The target is a transcriptional regulator DauR-like HTH domain-containing protein from Dermacoccaceae.

Target sequence: MSESSSRLEDALSELLERVGGVVVSDPQPDDVPITFDGSTIHVRVPAAEHDLSDGLSRLIQSVETELGAPLSSLPRAQKQHAVRLLEERGAFEMRRSAETVAEAMNLSRFTIYNYLNRMRESS

Starting nanobody, numbered sequentially along the chain: EVQLVESGGGLVQPGGSLRLSCTTSTSISSFEGMGWYRQAPGKQRELVASIAKSGMLDYADSMKGRFTISRDNARNTVFLEMNNLTTEDTAVYYCNALRLLRENVPDFYWGQGTQVTVSS

A model of the two together, with the target as the first chain:
Amino acid sequence: MSESSSRLEDALSELLERVGGVVVSDPQPDDVPITFDGSTIHVRVPAAEHDLSDGLSRLIQSVETELGAPLSSLPRAQKQHAVRLLEERGAFEMRRSAETVAEAMNLSRFTIYNYLNRMRESS
Amino acid sequence: EVQLVESGGGLVQPGGSLRLSCTTSTSISSFEGMGWYRQAPGKQRELVASIAKSGMLDYADSMKGRFTISRDNARNTVFLEMNNLTTEDTAVYYCNALRLLRENVPDFYWGQGTQVTVSS
């Protein structure tokens, strides 16, 4: 950690605290690189991804409660209906939503995207 | 430029069988999945069967047990075996493929369709 990197960390400390970010020494593809005056740090913001995951999980659970069964156990017509409910409630605006919903329904992303496309065309 | 070409449709008597083929100009492995949809006169297009990149299969409930989807990656072809056909299976059958350009940016491709007519 260079002296310039330490000053960059200090300058960003309030922002990092507000967003729950941490400086990491072993960067991953999703980490945010910040470069200033020749210094680079990598910031991991797990709170944002955690918040999105929590929101999607709650939407999935609410639909399961409404339909009375886990998504994976629903008949096809009810799986299509569940996708419609999730779409209306904003689930598919969230990151990795199609992958997560497909896994929860034991369907492929191909099927989820086709359900979404046909709903949007019909609307 | 992706092109999907269906073949194998035609006229068949109730109880008969047909095999549909869909050949793509691009490697099948580049798609998230491929499948068959059908549209009867006056009805909306509906899923018949699909096969995902992973090999996961999906069938409409009324087709399960009668229809089988399969693929031959080397020939860039997806097949639909249709058995015990009834007049309710009469429709134009469309091949469909999905490519993801990136997360949440799907790109769909459709063939021209092949007519299947089940009539005595």

Every structure and every effect on binding described here is computed, not measured.

## Round 1: L100P

L100P, in the binder's CDR3, is disfavored by the calculation. The leucine rests against the target's Y113, while proline finds no lasting contact. Neighboring binder residues pick up contacts with the target's M94, R95 and S97, but these apparently cannot offset the lost nonpolar packing or proline's backbone constraint. The starting design remains the template, the best so far, on which each new edit is made.

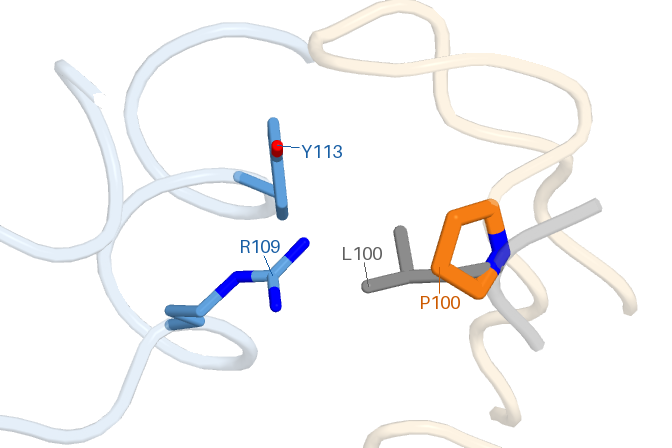
L100P near the target's R109 and Y113, with the old side chain in gray, the new one in orange and target residues in blue. These views use one predicted model apiece and draw its polar contacts as dashes; a bond that most other predictions lack is treated as absent in the text.

## Round 2: F31L/M56Q

The calculation is indifferent to F31L/M56Q, so the template stays. Neither residue at CDR1 position 31 holds a steady contact. In CDR2, glutamine keeps methionine's packing on the target's L107 and S108 and swaps packing on N106 for a hydrogen bond to its backbone, seemingly an even trade.

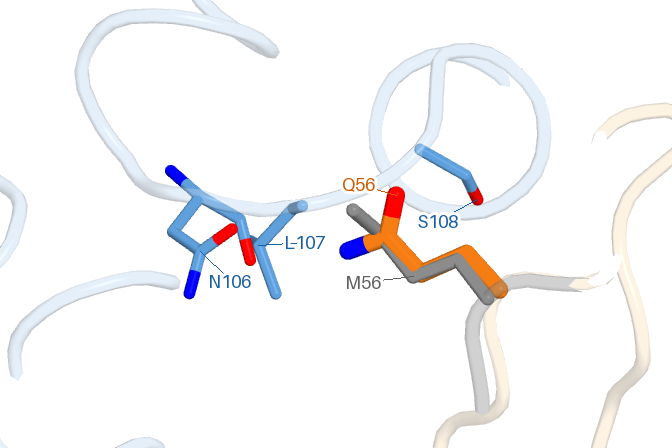
M56Q beside the target's N106, L107 and S108.

## Round 3: D58Y

D58Y is strongly disfavored and is dropped. This CDR2 aspartate forms a salt bridge with the target's R76 and a hydrogen bond with T111. Tyrosine removes the charge and adds bulk, either of which could explain why no reliable binding pose emerges.

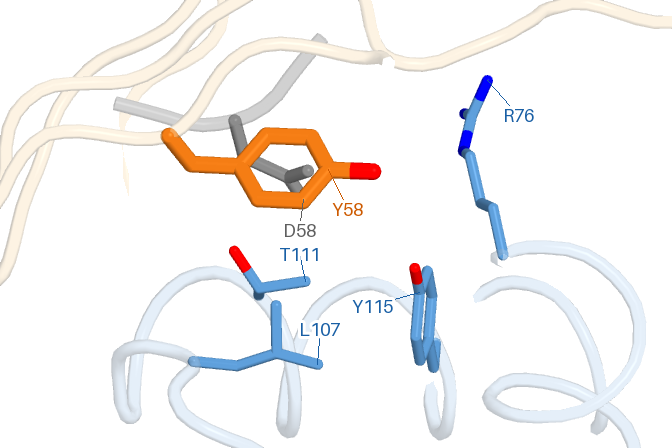
D58Y with the target's R76, L107, T111 and Y115.

## Round 4: G33A/G35I

The calculation comes down heavily against G33A/G35I. Both CDR1 glycines just graze the target's F110, and the variant cannot be placed with confidence. Side chains here may crowd the ring, though the two edits cannot be judged separately.

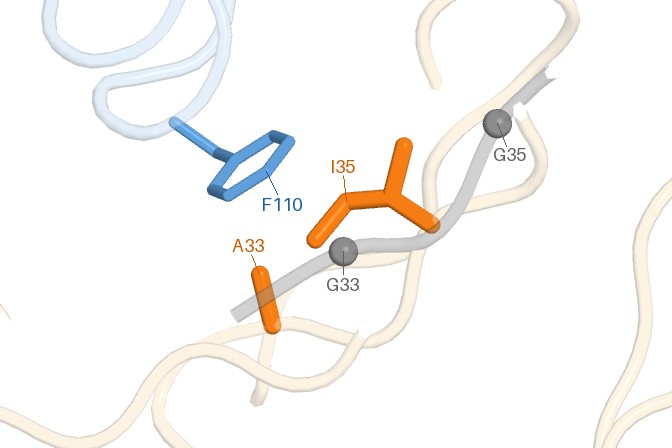
G33A/G35I around the target's F110.

## Round 5: F108E

F108E is favored by the calculation and enters the template. The CDR3 phenylalanine lies against the target's Y113, N114 and N117. Glutamate keeps only N117 of these, now with a hydrogen bond, and adds a salt bridge to R118. The polar pairing seems to outweigh both the lost aromatic packing and the like charge of the target's nearby E121. Elsewhere, the binder's E32 and A52 settle against the target's F110.

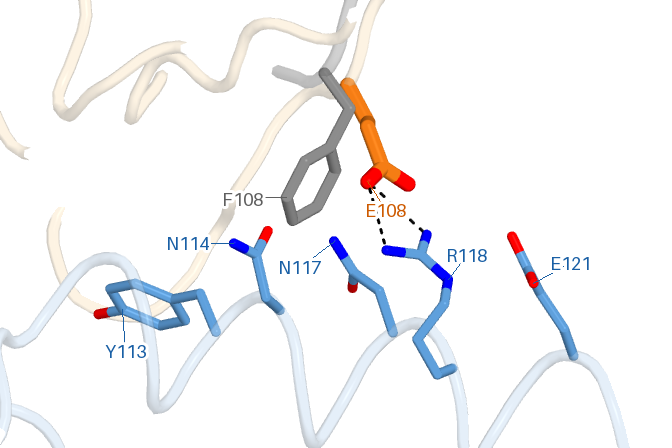
F108E with the target's Y113, N114, N117, R118 and E121.

## Round 6: G33I/A52S

G33I/A52S is sharply disfavored and set aside. In the template, the binder's G33 skims the target's F110 and A52, in CDR2, leans on it. The variant has no trustworthy pose. Branched bulk or a new hydroxyl beside the ring could be responsible.

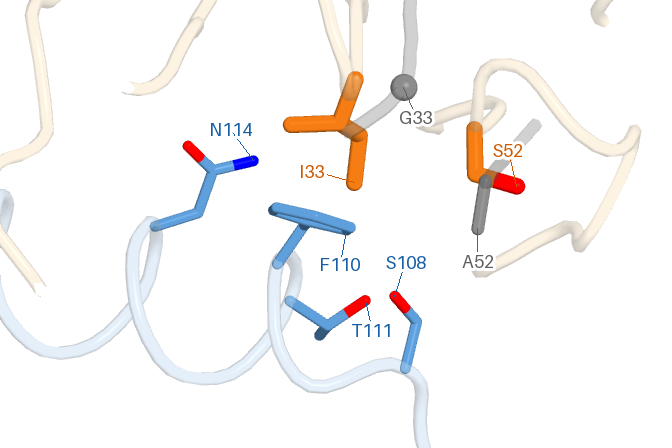
G33I/A52S near the target's S108, F110, T111 and N114.

## Round 7: N96H

The calculation favors N96H, which is carried forward. In the current template, this CDR3 asparagine only brushes the target's N114. Histidine packs against the target's F110, and its flat ring plausibly makes a better partner for that aromatic side chain. The gain comes even though the binder's N104 loses a hydrogen bond to the backbone of the target's M94.

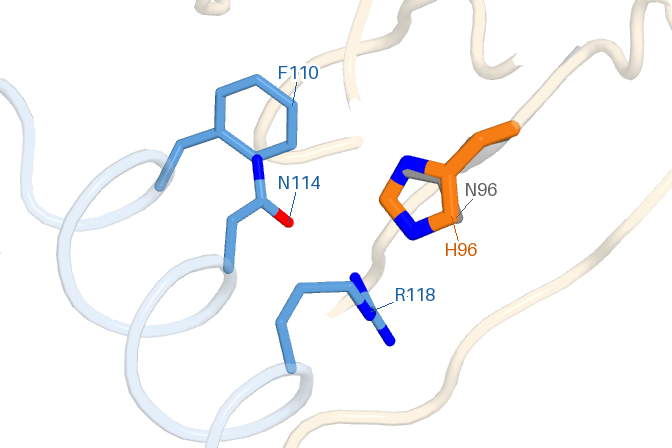
N96H with the target's F110, N114 and R118.

## Round 8: G33R/P106V

G33R/P106V is heavily disfavored, leaving the template as it is. The pair puts a long, charged side chain beside the target's F110 and removes a CDR3 proline that sits on the target's Y113. With no dependable pose, the cost cannot be divided between them.

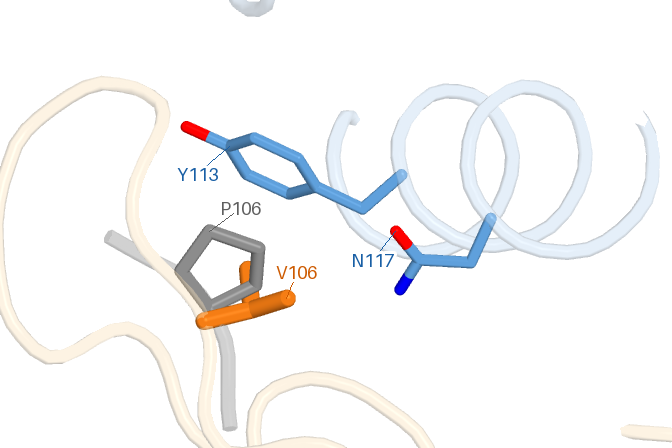
P106V, laid onto the template's pose, with the target's Y113 and N117.

## Round 9: L98A

L98A is disfavored by the calculation, so leucine stays. This CDR3 side chain spans the target's F110 and Y113, whereas alanine reaches only F110. The smaller residue probably leaves the nonpolar surface between the rings poorly covered.

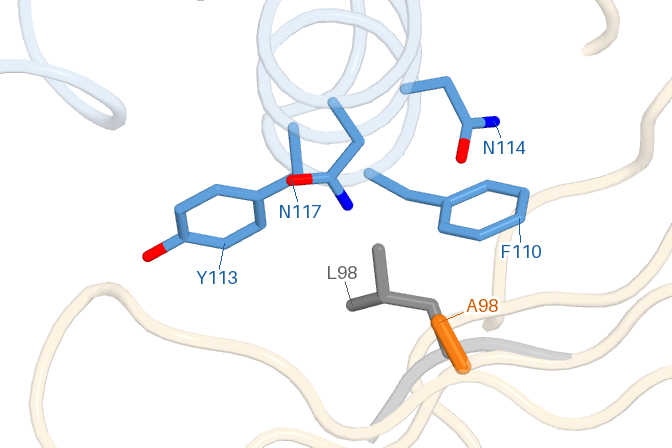
L98A with the target's F110, Y113, N114 and N117.

## Round 10: I51N/N104E

The calculation strongly disfavors I51N/N104E, and neither edit is kept. CDR2 position 51 is marginal to the target's F110 before and after. In CDR3, N104 hydrogen-bonds to the target's Y113, but glutamate turns to the backbone of the target's R96, a partner that the binder's E103 loses. This rearrangement may be costly, as may a polar residue at a position that usually supports the nanobody's core.

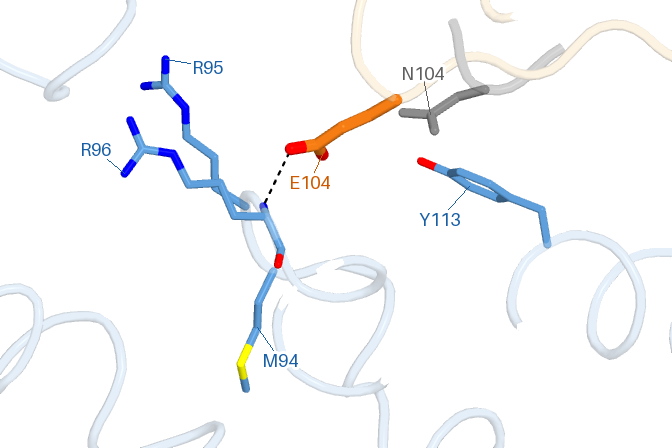
N104E with the target's M94, R95, R96 and Y113.

## Round 11: E103D

E103D makes little difference to the calculation and is not adopted. The shorter CDR3 side chain gives up its hydrogen bond to the backbone of the target's R96, and the binder's L98 slips off the target's Y113. Meanwhile, framework residue R45 gains a salt bridge to the target's E121. Either the lost contacts are minor or the new one compensates.

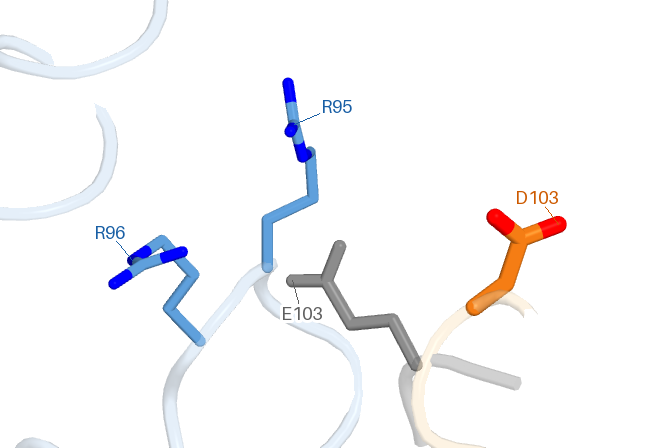
E103D beside the target's R95 and R96.

## Round 12: A52S/N104R

A52S/N104R is disfavored by a wide margin and discarded. Serine still lies against the target's F110, as alanine does. Arginine abandons the hydrogen bond to the target's Y113 and meets R95, another positive charge, while the binder's L98 also loses Y113. Repulsion is a plausible cause, but the serine may contribute.

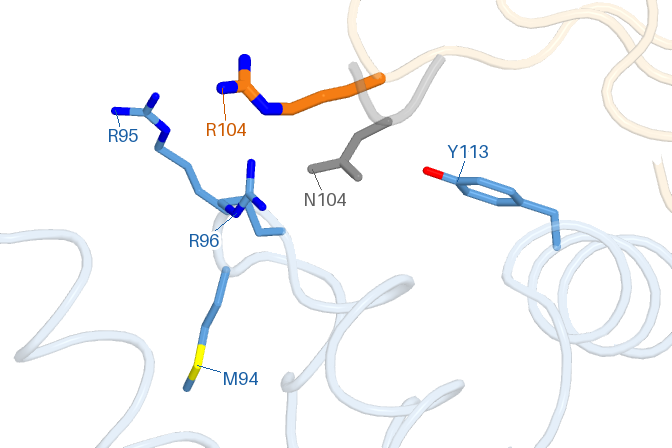
N104R with the target's M94, R95, R96 and Y113.

## Round 13: S50L/D107E

Favored by the calculation, S50L/D107E joins the template. The CDR2 serine touches only the target's F110, while leucine covers F110, T111 and N114. The binder's Y37 and H96 also gain hydrogen bonds to N114. CDR3 position 107 has no stable contact either way, so fuller packing at 50 is the likelier explanation, although the edits arrive together.

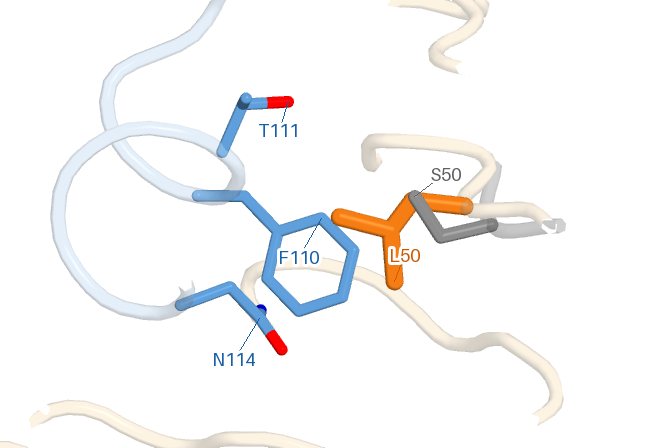
S50L with the target's F110, T111 and N114.

## Round 14: L50Q

L50Q is strongly disfavored, and leucine is retained. Glutamine still packs on the target's F110 and even hydrogen-bonds to T111 and N114. However, the binder's Y37 loses its bond to N114, and D58 loses its contacts with the target's T111 and Y115. The site seems to prefer nonpolar bulk: new hydrogen bonds need not help if they disturb their neighbors.

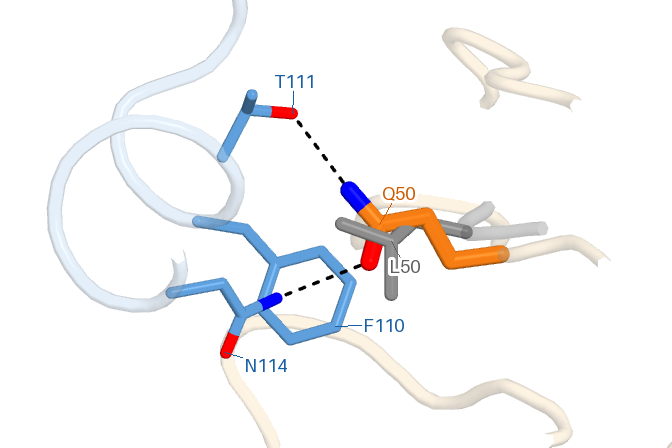
L50Q with the target's F110, T111 and N114.

## Round 15: G33Y

G33Y, on its own, is heavily disfavored and goes no further. Replacing the binder's glycine at the edge of the target's F110 leaves no convincing pose. There may be no room for a second ring, or CDR1 may need glycine's backbone freedom.

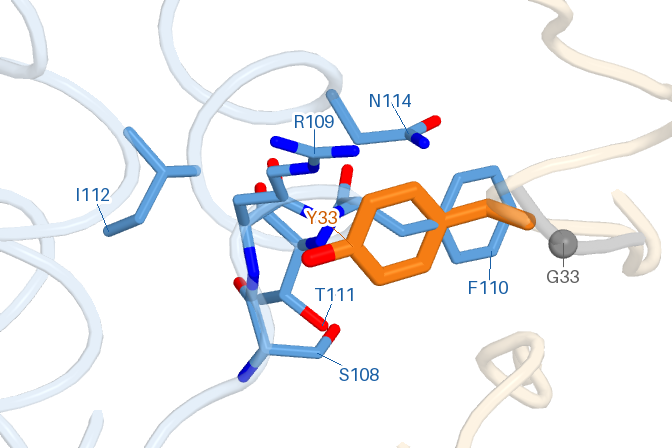
G33Y, laid onto the template's pose, with the target's S108, R109, F110, T111, I112 and N114.

## Round 16: D58Y/H96L

The calculation sharply disfavors D58Y/H96L, so the template holds. By now the binder's D58 engages the target's R76, T111 and Y115, and H96 engages F110 and N114. The variant has no reliable pose. Since D58Y alone had that effect in round 3, this says little about leucine at 96.

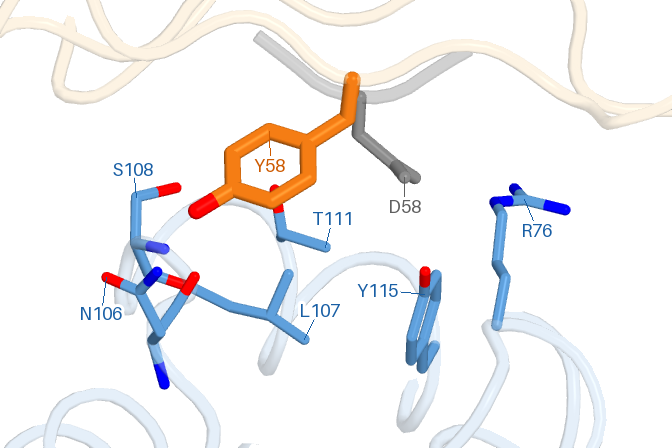
D58Y, laid onto the template's pose, with the target's R76, N106, L107, S108, T111 and Y115.

## Round 17: G33E

G33E is also strongly disfavored and is left out. The binder's light touch on the target's F110 again gives way to an uncertain pose. With both an aromatic and an acidic replacement faring so poorly, space or backbone shape looks more important here than side-chain chemistry.

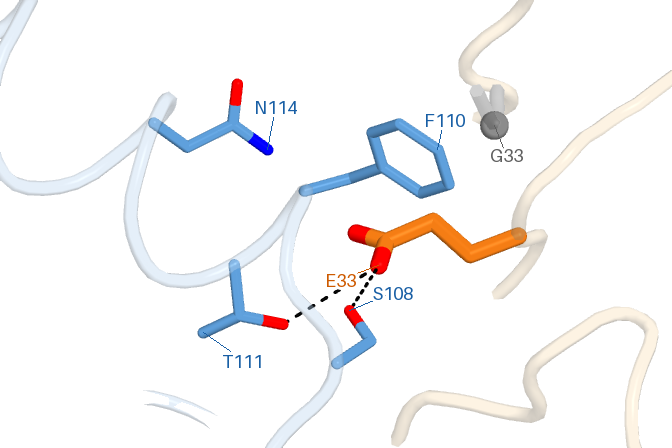
G33E near the target's S108, F110, T111 and N114.

## What this target wants

The best design comes from round 13 and carries S50L/N96H/D107E/F108E. The calculation favors it greatly over the start, and its predicted interface is confident.

Final sequence: EVQLVESGGGLVQPGGSLRLSCTTSTSISSFEGMGWYRQAPGKQRELVALIAKSGMLDYADSMKGRFTISRDNARNTVFLEMNNLTTEDTAVYYCHALRLLRENVPEEYWGQGTQVTVSS

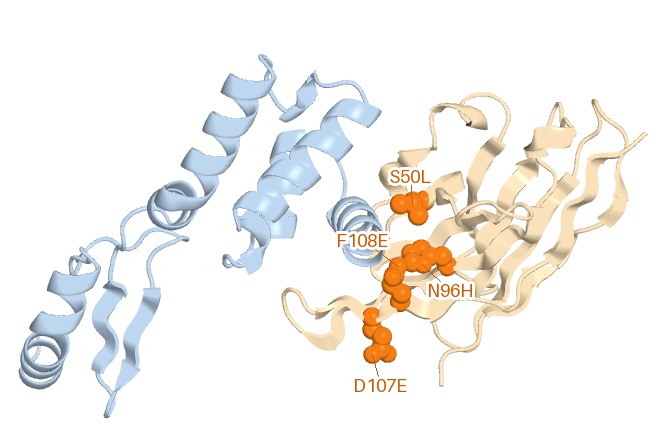
The final complex, with the target in pale blue, the binder in pale orange and side chains that differ from the start as orange spheres.

The predictions favor close packing around the target's helical F110 and Y113. On the binder, that means leucine at 50, 98 and 100, and histidine at 96, where it can both pack on F110 and hydrogen-bond to N114. Around this patch, they favor acids facing the target's arginines: the binder's D58 with R76, and E108 with R118. The binder's A52, N104 and P106 also line the interface, but are changed only in pairs, so their individual value is less certain. Binder positions 31, 56 and 103 appear tolerant of the substitutions tried.

The predictions argue against replacing the binder's G33, putting tyrosine at 58 or glutamine at 50, trimming L98, or placing proline at 100. More tentatively, they discourage either charge at 104, beside the target's R95 and R96.